Swaps in an antibody Fv against 5-carboxymethyl-2-hydroxymuconate delta-isomerase

The target is 5-carboxymethyl-2-hydroxymuconate delta-isomerase from Rhodobacterales: MPHFIVEYSADVTTHHDMKNLCQALFDSAKESGAFPDTNAIKVRATPATHWVLGHGDSGFVHVTIRLLAGRDSATQALVTQTALKTLKAHLPLVGSLSVDIKDINPATYAKHTR

The starting Fv, with its heavy chain (HC) and light chain (LC) each numbered sequentially: VH: DVQLQESGPGLVKPSQSLSLTCSVTGYSISNITFWNWIRQFPGNKLEWMGYIFSDEPPKYNPSLKNRVSITRDTSKNQFFLKLNSVTAEDTARYYCTRRGDMLQYWGQGTLVTVSA VL: DIVMTQSQKFMSTSVGDRVSITCKASQNIYENVAWYQQKPGQSPKLLIYSASYRFTGVPDRFTGSGSGTDFTLTINNMKSEDLADYFCQQASQAPYTFGAGTKLELK

Predicted starting complex, target first:
């Protein structure tokens, strides 16, 4: 049930295809072996229309990965490093790329799938 | 298509070092995943020995008390186990494995006997 | 270290039976357990990962269940080819420890 939430400065789309990036993130997550149910992987990207960057670079992309708690830091590093590799390959002109994990508490998570 | 194959001497004398090679075909060891060594003792007990992962320092089972090192050679698509100061208690079948959450590939294993 | 306990070292069974093999973790490992089958002369083969997900090619008569500390591998309609050693392993934190194994035998 992992959610990949991509936030990016709107200028990124000048040279990069964010739909293709979402597909690449989905495919690399599937191939990583880190997710038991690959049909539950969800990837979305939303632009920031206003931003300031400390180093004056040509934009940012940040991925927050929400997944159920219980994985150790080694498995989380597999997930974040796999995603970062995908970002580097697809976003060569973006100056700031980052990936983070935020655990979902299983006790408070609710889901319905038809 | 992914295959892992262990190789190395089957007999090692006490106090010497055990050195094994895992040769990987059908998959690049430069990919981000866990490359492990696992051993199985007489009596079937399994022990995870350690892994190498990405560009991070290797991680080892503390039970091996710093006798173990795991390294790789990406140009040969191989990774290696070295176990120092062996005793008869290190006699086991040694497996190399690739491990993610879903994908698990084991080599056939190679028997290493530690005997005078 | 997390201790994985398989309390039954041997289990006697018959073809067609429903067999349940248990594994208990010494602390909460959520769903981070794998089950392996090993036949004589072979390497272990992954059956179940993340407590309940069958690995590719594993027959649906194998099911895994449990969370937290108590885990079960169930074989429905046991077949002669299922006579093997079965091991659990925790994948929650290093060192990634195994249970001692359960051998299935014919009655």
């Amino acid at each position: 049930m992992p959610h990949f939430i991509v936030e990016y400065s709107a200028d990124v789309t000048t040279h990069h295809d964010m739909k293709n990036l979402c597909q690449a993130l989905f495919d690399s997550a599937k191939e990583s072996g880190a997710f038991p149910d690959t049909n539950a992987i969800k990837v979305r990207a939303t632009p920031a229309t206003h931003w300031v960057l400390g180093h004056g670079d040509s934009g940012f992309v940040h991925v927050t990965i929400r997944l159920l708690a219980g994985r150790d830091s080694a498995t989380q590093a597999l997930v974040t490093q796999t995603a970062l590799k995908t970002l580097k390959a697809h976003l060569p002109l973006v100056g700031s790329l980052s990936v983070d994990i935020k655990d979902i508490n299983p006790a408070t998570y609710a889901k319905h799938t038809r | 298509d992914v295959q892992l194959q262990e190789s190395g001497p089957g007999l090692v004398k006490p106090s010497q070092s055990l050195s094994l090679t895992c040769s990987v075909t059908g998959y690049s060891i430069s990919n981000i995943t866990f490359w492990n060594w696992i051993r199985q003792f007489p009596g079937n007990k399994l022990e995870w020995m350690g892994y190498i992962f990405s560009d991070e320092p290797p991680k080892y089972n503390p039970s091996l008390k710093n006798r173990v090192s795991i390294t790789r050679d990406t140009s040969k698509n191989q990774f290696f186990l070295k176990l120092n100061s062996v005793t008869a208690e290190d006699t086991a079948r040694y497996y190399c494995t690739r491990r993610g959450d879903m994908l698990q590939y084991w080599g056939q294993g190679t028997l290493v006997t530690v005997s005078a | 270290d997390i201790v994985m306990t398989q309390s039954q070292k041997f289990m006697s069974t018959s073809v067609g039976d429903r067999v349940s093999i248990t594994c208990k973790a010494s602390q909460n490992i959520y769903e981070n357990v794998a089950w392996y089958q090993q036949k004589p002369g072979q390497s272990p083969k992954l059956l179940i990962y993340s407590a309940s997900y069958r690995f590719t090619g594993v027959p649906d008569r194998f099911t895994g269940s449990g969370s937290g500390t108590d885990f079960t591998l169930t074989i429905n309609n046991m077949k002669s080819e299922d006579l093997a050693d079965y091991f659990c392993q925790q994948a929650s934190q290093a060192p990634y420890t195994f249970g001692a194994g359960t051998k299935l035998e014919l009655k």

Every structure and binding outcome here is a prediction from modelling, not a measurement.

Problem 1. Assume HC D101G is introduced. Is binding to the target predicted to drop?

Solution. No, it is predicted to rise. In CDR-H3, D101 makes a backbone hydrogen bond with target G33 and packs against A34. Glycine only grazes this region, while HC L103 gains packing on G33. Shedding an unpaired charge or freeing the backbone may help the loop settle. This variant becomes the parent sequence.

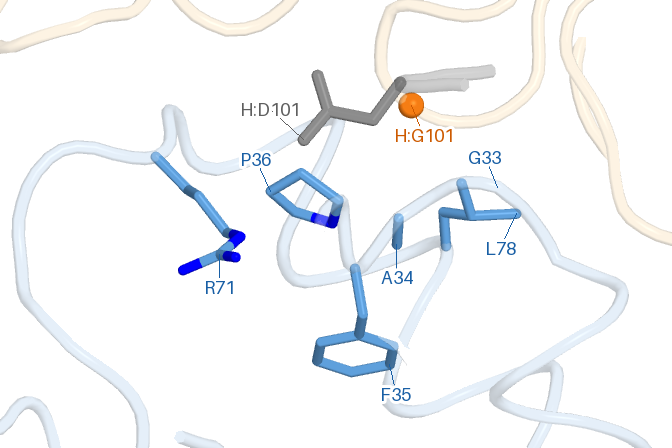
HC D101G near target G33, A34, P36 and L78, with the old side chain gray, the new one orange and target residues blue. The close-ups each come from a single predicted structure, whose polar contacts are dashed; the text follows the consensus of the predictions, so the two can differ.

Problem 2. Is HC F53A with LC Q93K bad news for predicted binding?

Solution. Yes, predicted binding suffers badly, and the complex cannot be modelled with confidence. F53 in CDR-H2 lies against target helix residues A77, L78 and Q81, whereas Q93 in CDR-L3 only brushes target D72. Losing the ring's nonpolar cover is the likelier cause, though the round does not separate the swaps. The parent sequence stays.

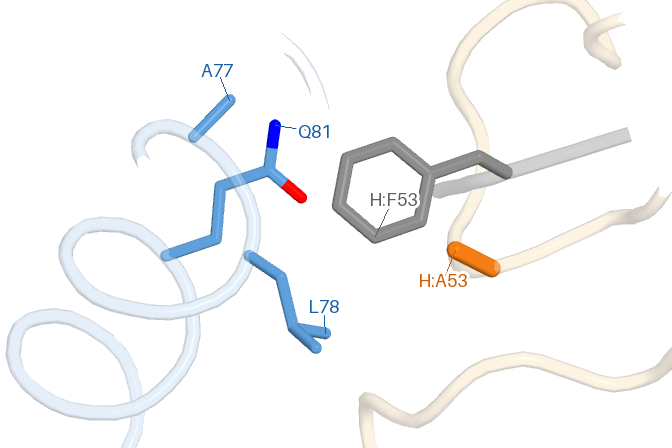
HC F53A beside target A77, L78 and Q81.

Problem 3. Categorise the predicted effect of LC Y30G/A94V: affinity-enhancing, affinity-reducing or affinity-neutral.

Solution. Strongly affinity-reducing in the model, with no reliable placement of the Fv. Y30 in CDR-L1 rests on target loop residues A69 and G70, whose small size lets a flat ring approach the backbone. Glycine offers no such surface. Valine also adds bulk in CDR-L3, where A94 skims target D72, so either swap could contribute. Neither is kept.

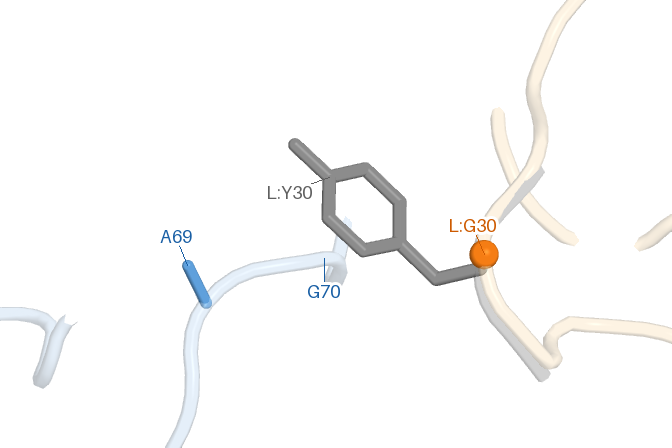
LC Y30G, laid onto the parent's pose, beside target A69 and G70.

Problem 4. What happens to predicted binding when the binder carries HC F34L/S54R?

Solution. It probably deteriorates sharply, and no trustworthy pose emerges. F34 in CDR-H1 packs against target A74 and L78, and S54 in CDR-H2 hydrogen-bonds to target Q81. Leucine stays nonpolar but lacks the ring's shape, while arginine puts a long, charged chain in place of a small one. Either could spoil the fit to the helix, and both are discarded.

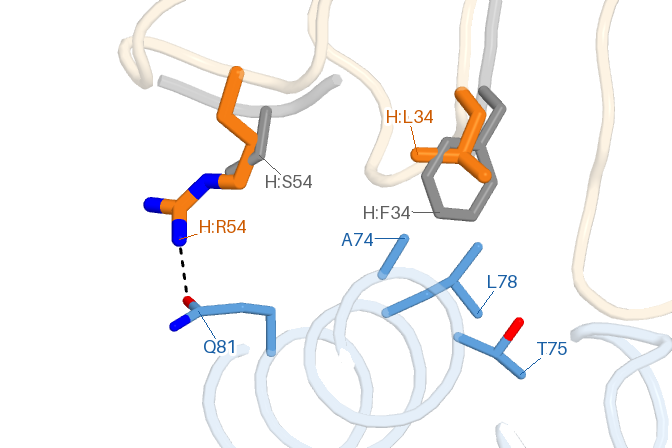
HC F34L/S54R with target A74, T75, L78 and Q81.

Problem 5. Suppose HC Y51W and LC Y96I are introduced. Is binding predicted to drop?

Solution. Yes, it is predicted to drop. In CDR-H2, tryptophan turns a glancing contact with target A74 into packing. In CDR-L3, however, Y96 packs on and hydrogen-bonds to target D72, and isoleucine holds no lasting contact. Depriving the aspartate of its partner plausibly outweighs the added packing. The parent sequence is unchanged.

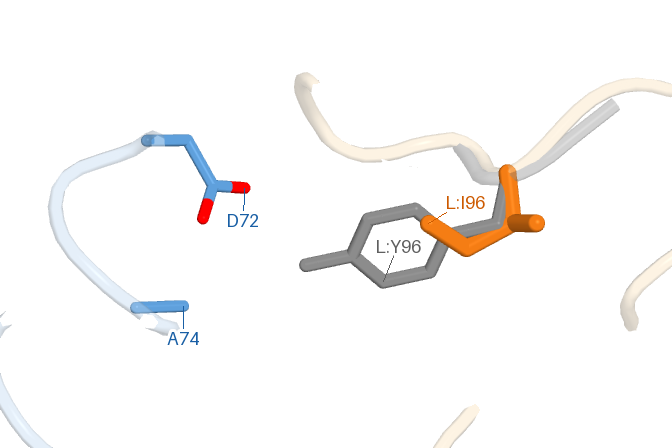
LC Y96I near target D72 and A74.

Problem 6. Does HC I32H/Y51Q spell trouble for predicted binding?

Solution. Yes, predicted binding falls steeply, and the pose becomes uncertain. I32 in CDR-H1 leans on target Q81 and K85, whose side chains have nonpolar stems suited to isoleucine. Y51 makes only light contact with target A74. More polar residues may fit this helix face poorly, but the blame cannot be divided. Both swaps are dropped.

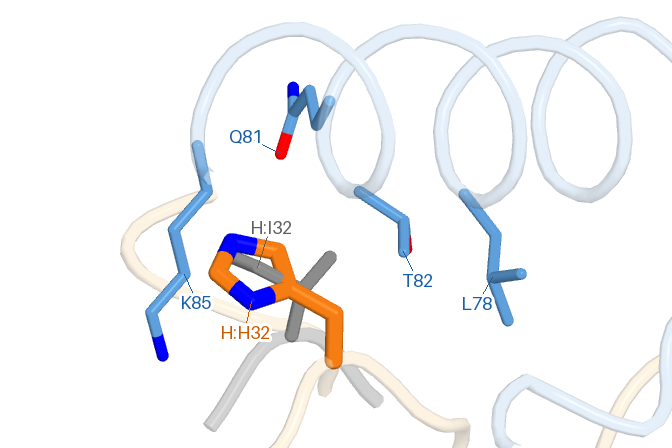
HC I32H beside target L78, Q81, T82 and K85.

Problem 7. Is HC N31K with LC Y96I predicted to enhance affinity, reduce it or leave it level?

Solution. It is predicted to reduce affinity. In CDR-H1, lysine trades a faint contact with target K85 for a salt bridge to target E31. HC F34 gains packing on target T75, while HC L103 loses it on G33. Isoleucine again gives up the hold on target D72, and two setbacks sharing Y96I suggest that this tyrosine matters. The parent sequence stands.

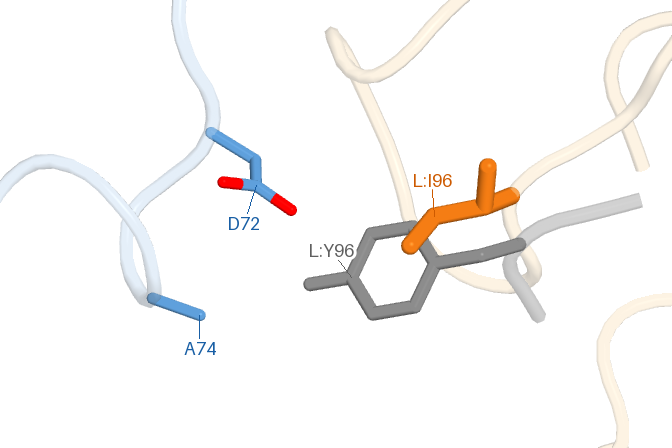
LC Y96I with target D72 and A74.

Problem 8. How does predicted binding respond to HC S54L/G100Q?

Solution. It probably improves greatly. Leucine replaces the serine's hydrogen bond to target Q81 with packing. In CDR-H3, where G100 only skims the target, glutamine packs on S32 and hydrogen-bonds to its backbone. HC M102 gains a backbone hydrogen bond with target G33 and packing on A34 and P36, although HC F53 and E56 lose their contacts with Q81. Firmer anchoring of CDR-H3 may explain the gain, but neither swap is tested alone. Both enter the parent sequence.

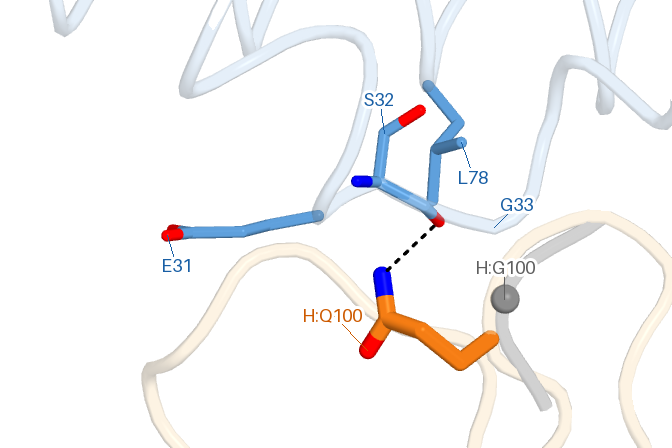
HC G100Q among target E31, S32, G33 and L78.

Problem 9. Assume HC F34Q/L103Q is introduced. Is binding predicted to drop?

Solution. Yes, it is predicted to drop sharply. Q34 hydrogen-bonds to the backbone of target A74 but loses the ring's packing on A74 and L78. In CDR-H3, Q103 gives up a faint contact with target G33. HC F53 regains target Q81, and HC M102 loses A34. A polar bond seems a poor substitute for covering a nonpolar patch. Neither swap is carried forward.

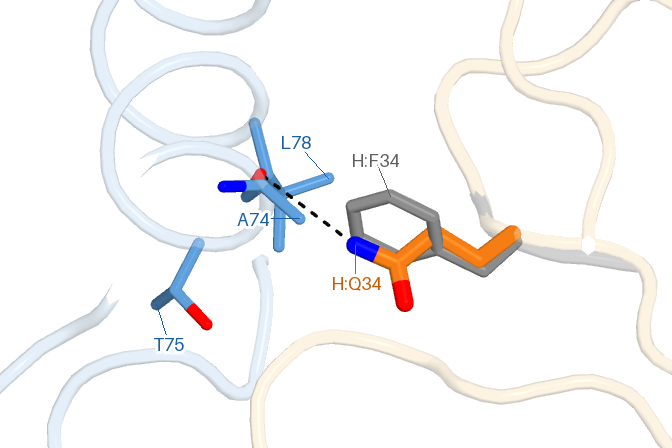
HC F34Q beside target A74, T75 and L78.

Problem 10. Is LC Y53W/Y96G bad news for predicted binding?

Solution. Yes, predicted binding suffers. In CDR-L2, tryptophan covers target P36 and D37 just as tyrosine does, adding no new partner. Glycine at 96 abandons both the hydrogen bond and the packing with target D72. That loss is the likelier cause, echoing the rounds with Y96I. The parent sequence is retained.

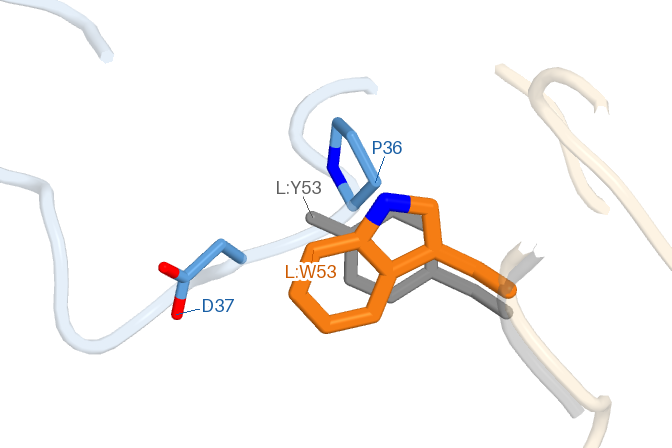
LC Y53W against target P36 and D37.

Problem 11. Categorise HC F34Y/L54Y as predicted to enhance, reduce or preserve affinity.

Solution. It is predicted to reduce affinity greatly. Y34 still packs on target A74 and hydrogen-bonds to its backbone, but no longer packs on L78. Y54 lies against target Q81, as leucine does. HC I32 also loses target L78, and HC M102 loses A34. As with F34Q, a new bond to A74 comes with less cover for L78, which may be the real cost. Both swaps are set aside.

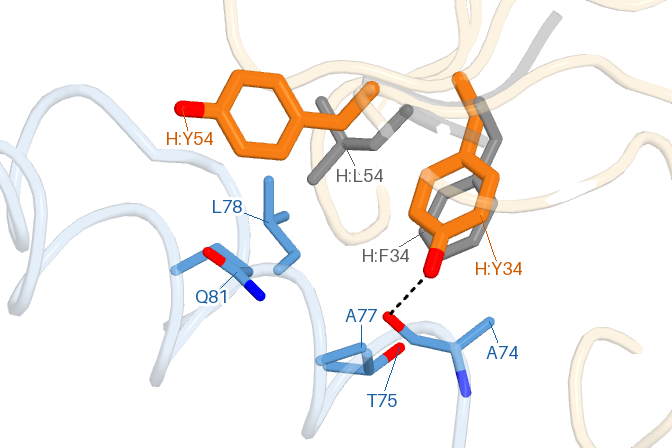
HC F34Y/L54Y along target A74, T75, A77, L78 and Q81.

Problem 12. What happens to predicted binding with HC Y51R and LC Y49L?

Solution. It probably deteriorates. Y51 now packs against target A74 in the parent sequence, and arginine hardly reaches that residue. At LC framework position 49, leucine keeps the contact with target P36. Aromatic rings often stack well on proline, so that contact may be poorer, but the thinner packing at A74 is the visible change. Neither swap is adopted.

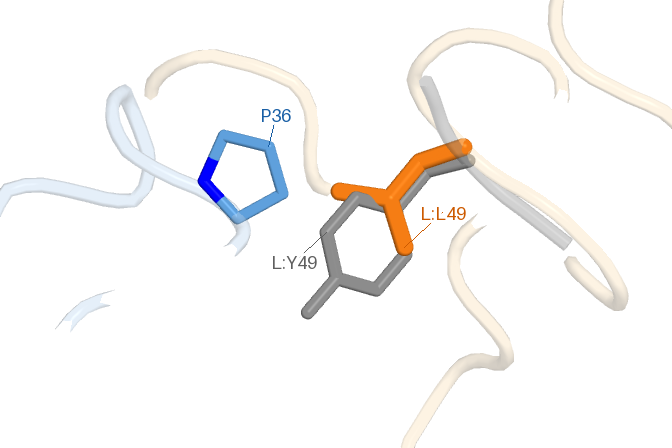
LC Y49L beside target P36.

Problem 13. Suppose the binder takes HC M102D and LC A91L. Is binding predicted to drop?

Solution. No, it is predicted to rise. Aspartate keeps the backbone hydrogen bond with target G33 and exchanges methionine's packing on A34 and P36 for a salt bridge with target R71. In CDR-L3, A91 has no stable contact, and leucine just brushes target D72. The charge pair is the more apparent explanation, though leucine may contribute. Both swaps join the parent sequence.

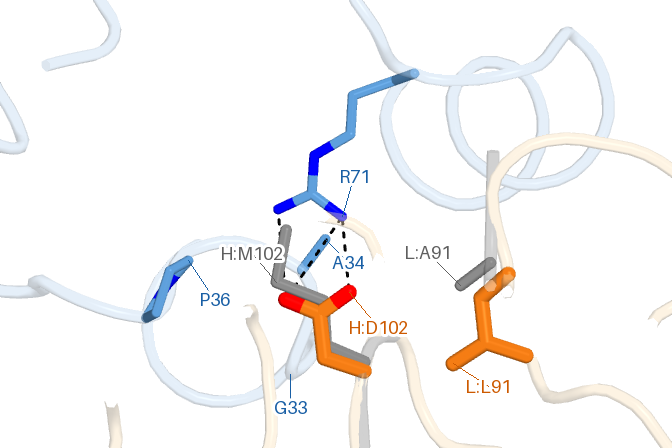
HC M102D with target G33, A34, P36 and R71.

Problem 14. Does HC Q100Y hurt predicted binding?

Solution. Yes, predicted binding suffers heavily. Tyrosine packs on target S32 and L78 but loses the hydrogen bond to the S32 backbone, and HC D102 loses its bonds to both G33 and R71. New contacts elsewhere fail to compensate: HC F34 with target T75, LC Y30 with P106, and LC S92 with the G70 backbone. The bulky ring seems to shift CDR-H3 off its polar anchors. Q100 stays.

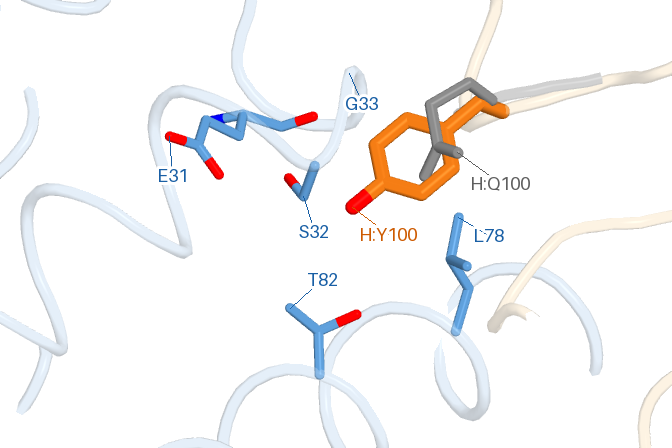
HC Q100Y among target E31, S32, G33, L78 and T82.

Problem 15. Categorise HC F34S/D102E in the model: affinity-enhancing, affinity-reducing or affinity-neutral.

Solution. Strongly affinity-reducing in the model, which finds no dependable pose. Serine is too small and polar to replace the ring on target A74 and L78. Glutamate keeps the charge that pairs with target R71, but its extra length could disturb the geometry. Since every round altering F34 fares badly, this result says little about glutamate alone. The parent sequence remains.

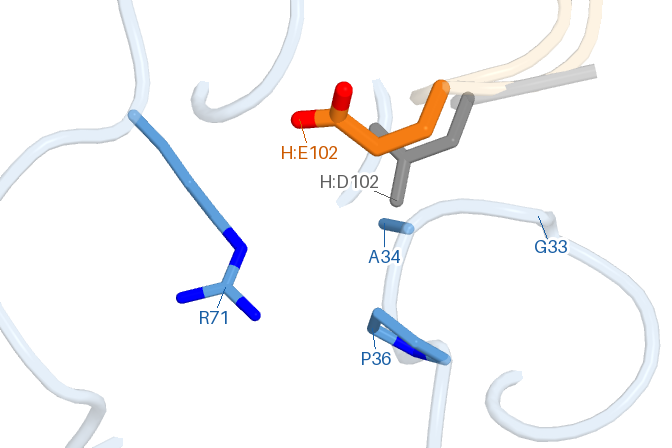
HC D102E near target G33, A34, P36 and R71.

Problem 16. What happens to predicted binding when the binder carries HC I32Q?

Solution. It probably deteriorates. Glutamine keeps the packing on target Q81 and K85 and adds a hydrogen bond to K85, but loses L78. Elsewhere, HC F53 regains target Q81 and HC R99 hydrogen-bonds to T75, while LC Y30 loses A69. This lone swap suggests that nonpolar contact with L78 is worth more than extra hydrogen bonds. I32 stays.

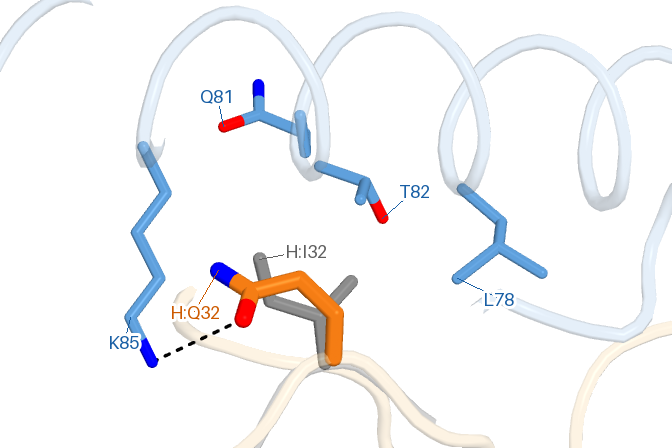
HC I32Q beside target L78, Q81, T82 and K85.

The best design comes from round 13 and carries HC S54L/G100Q/D101G/M102D with LC A91L. It has a confidently modelled interface and is predicted to bind far better than the start: VH: DVQLQESGPGLVKPSQSLSLTCSVTGYSISNITFWNWIRQFPGNKLEWMGYIFLDEPPKYNPSLKNRVSITRDTSKNQFFLKLNSVTAEDTARYYCTRRQGDLQYWGQGTLVTVSA VL: DIVMTQSQKFMSTSVGDRVSITCKASQNIYENVAWYQQKPGQSPKLLIYSASYRFTGVPDRFTGSGSGTDFTLTINNMKSEDLADYFCQQLSQAPYTFGAGTKLELK

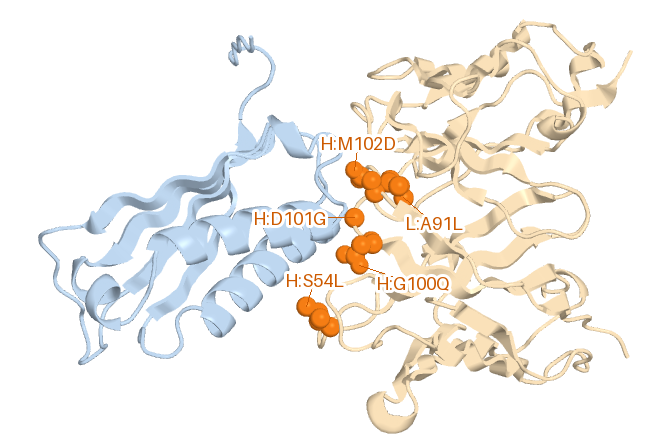
The final complex, with the target pale blue, the binder pale orange and side chains that differ from the start as orange spheres.

On the target helix running from A74 to K85, the predictions favor nonpolar cover, especially over L78. HC I32, F34 and F53 supply it, flanked by Y51 on target A74 and L54 on Q81. Around target S32, G33 and R71, they favor well-placed polar groups from CDR-H3: glutamine at HC 100 to bond with the backbone, glycine at 101, and aspartate at 102 for the salt bridge. On the target's loops, they favor keeping the light chain's tyrosines, with Y30 on A69 and G70, Y49 and Y53 on P36, and Y96 hydrogen-bonded to D72. LC N32 adds a bond to the target G70 backbone, and LC S50 packs on P36.

The predictions disfavor trading L78 packing for hydrogen bonds, placing a bulky ring at HC 100, and leaving target D72 without its tyrosine. The evidence is most direct at HC 32, 100 and 101, where swaps are made alone, while the other preferences are inferred from paired swaps and modelled contacts.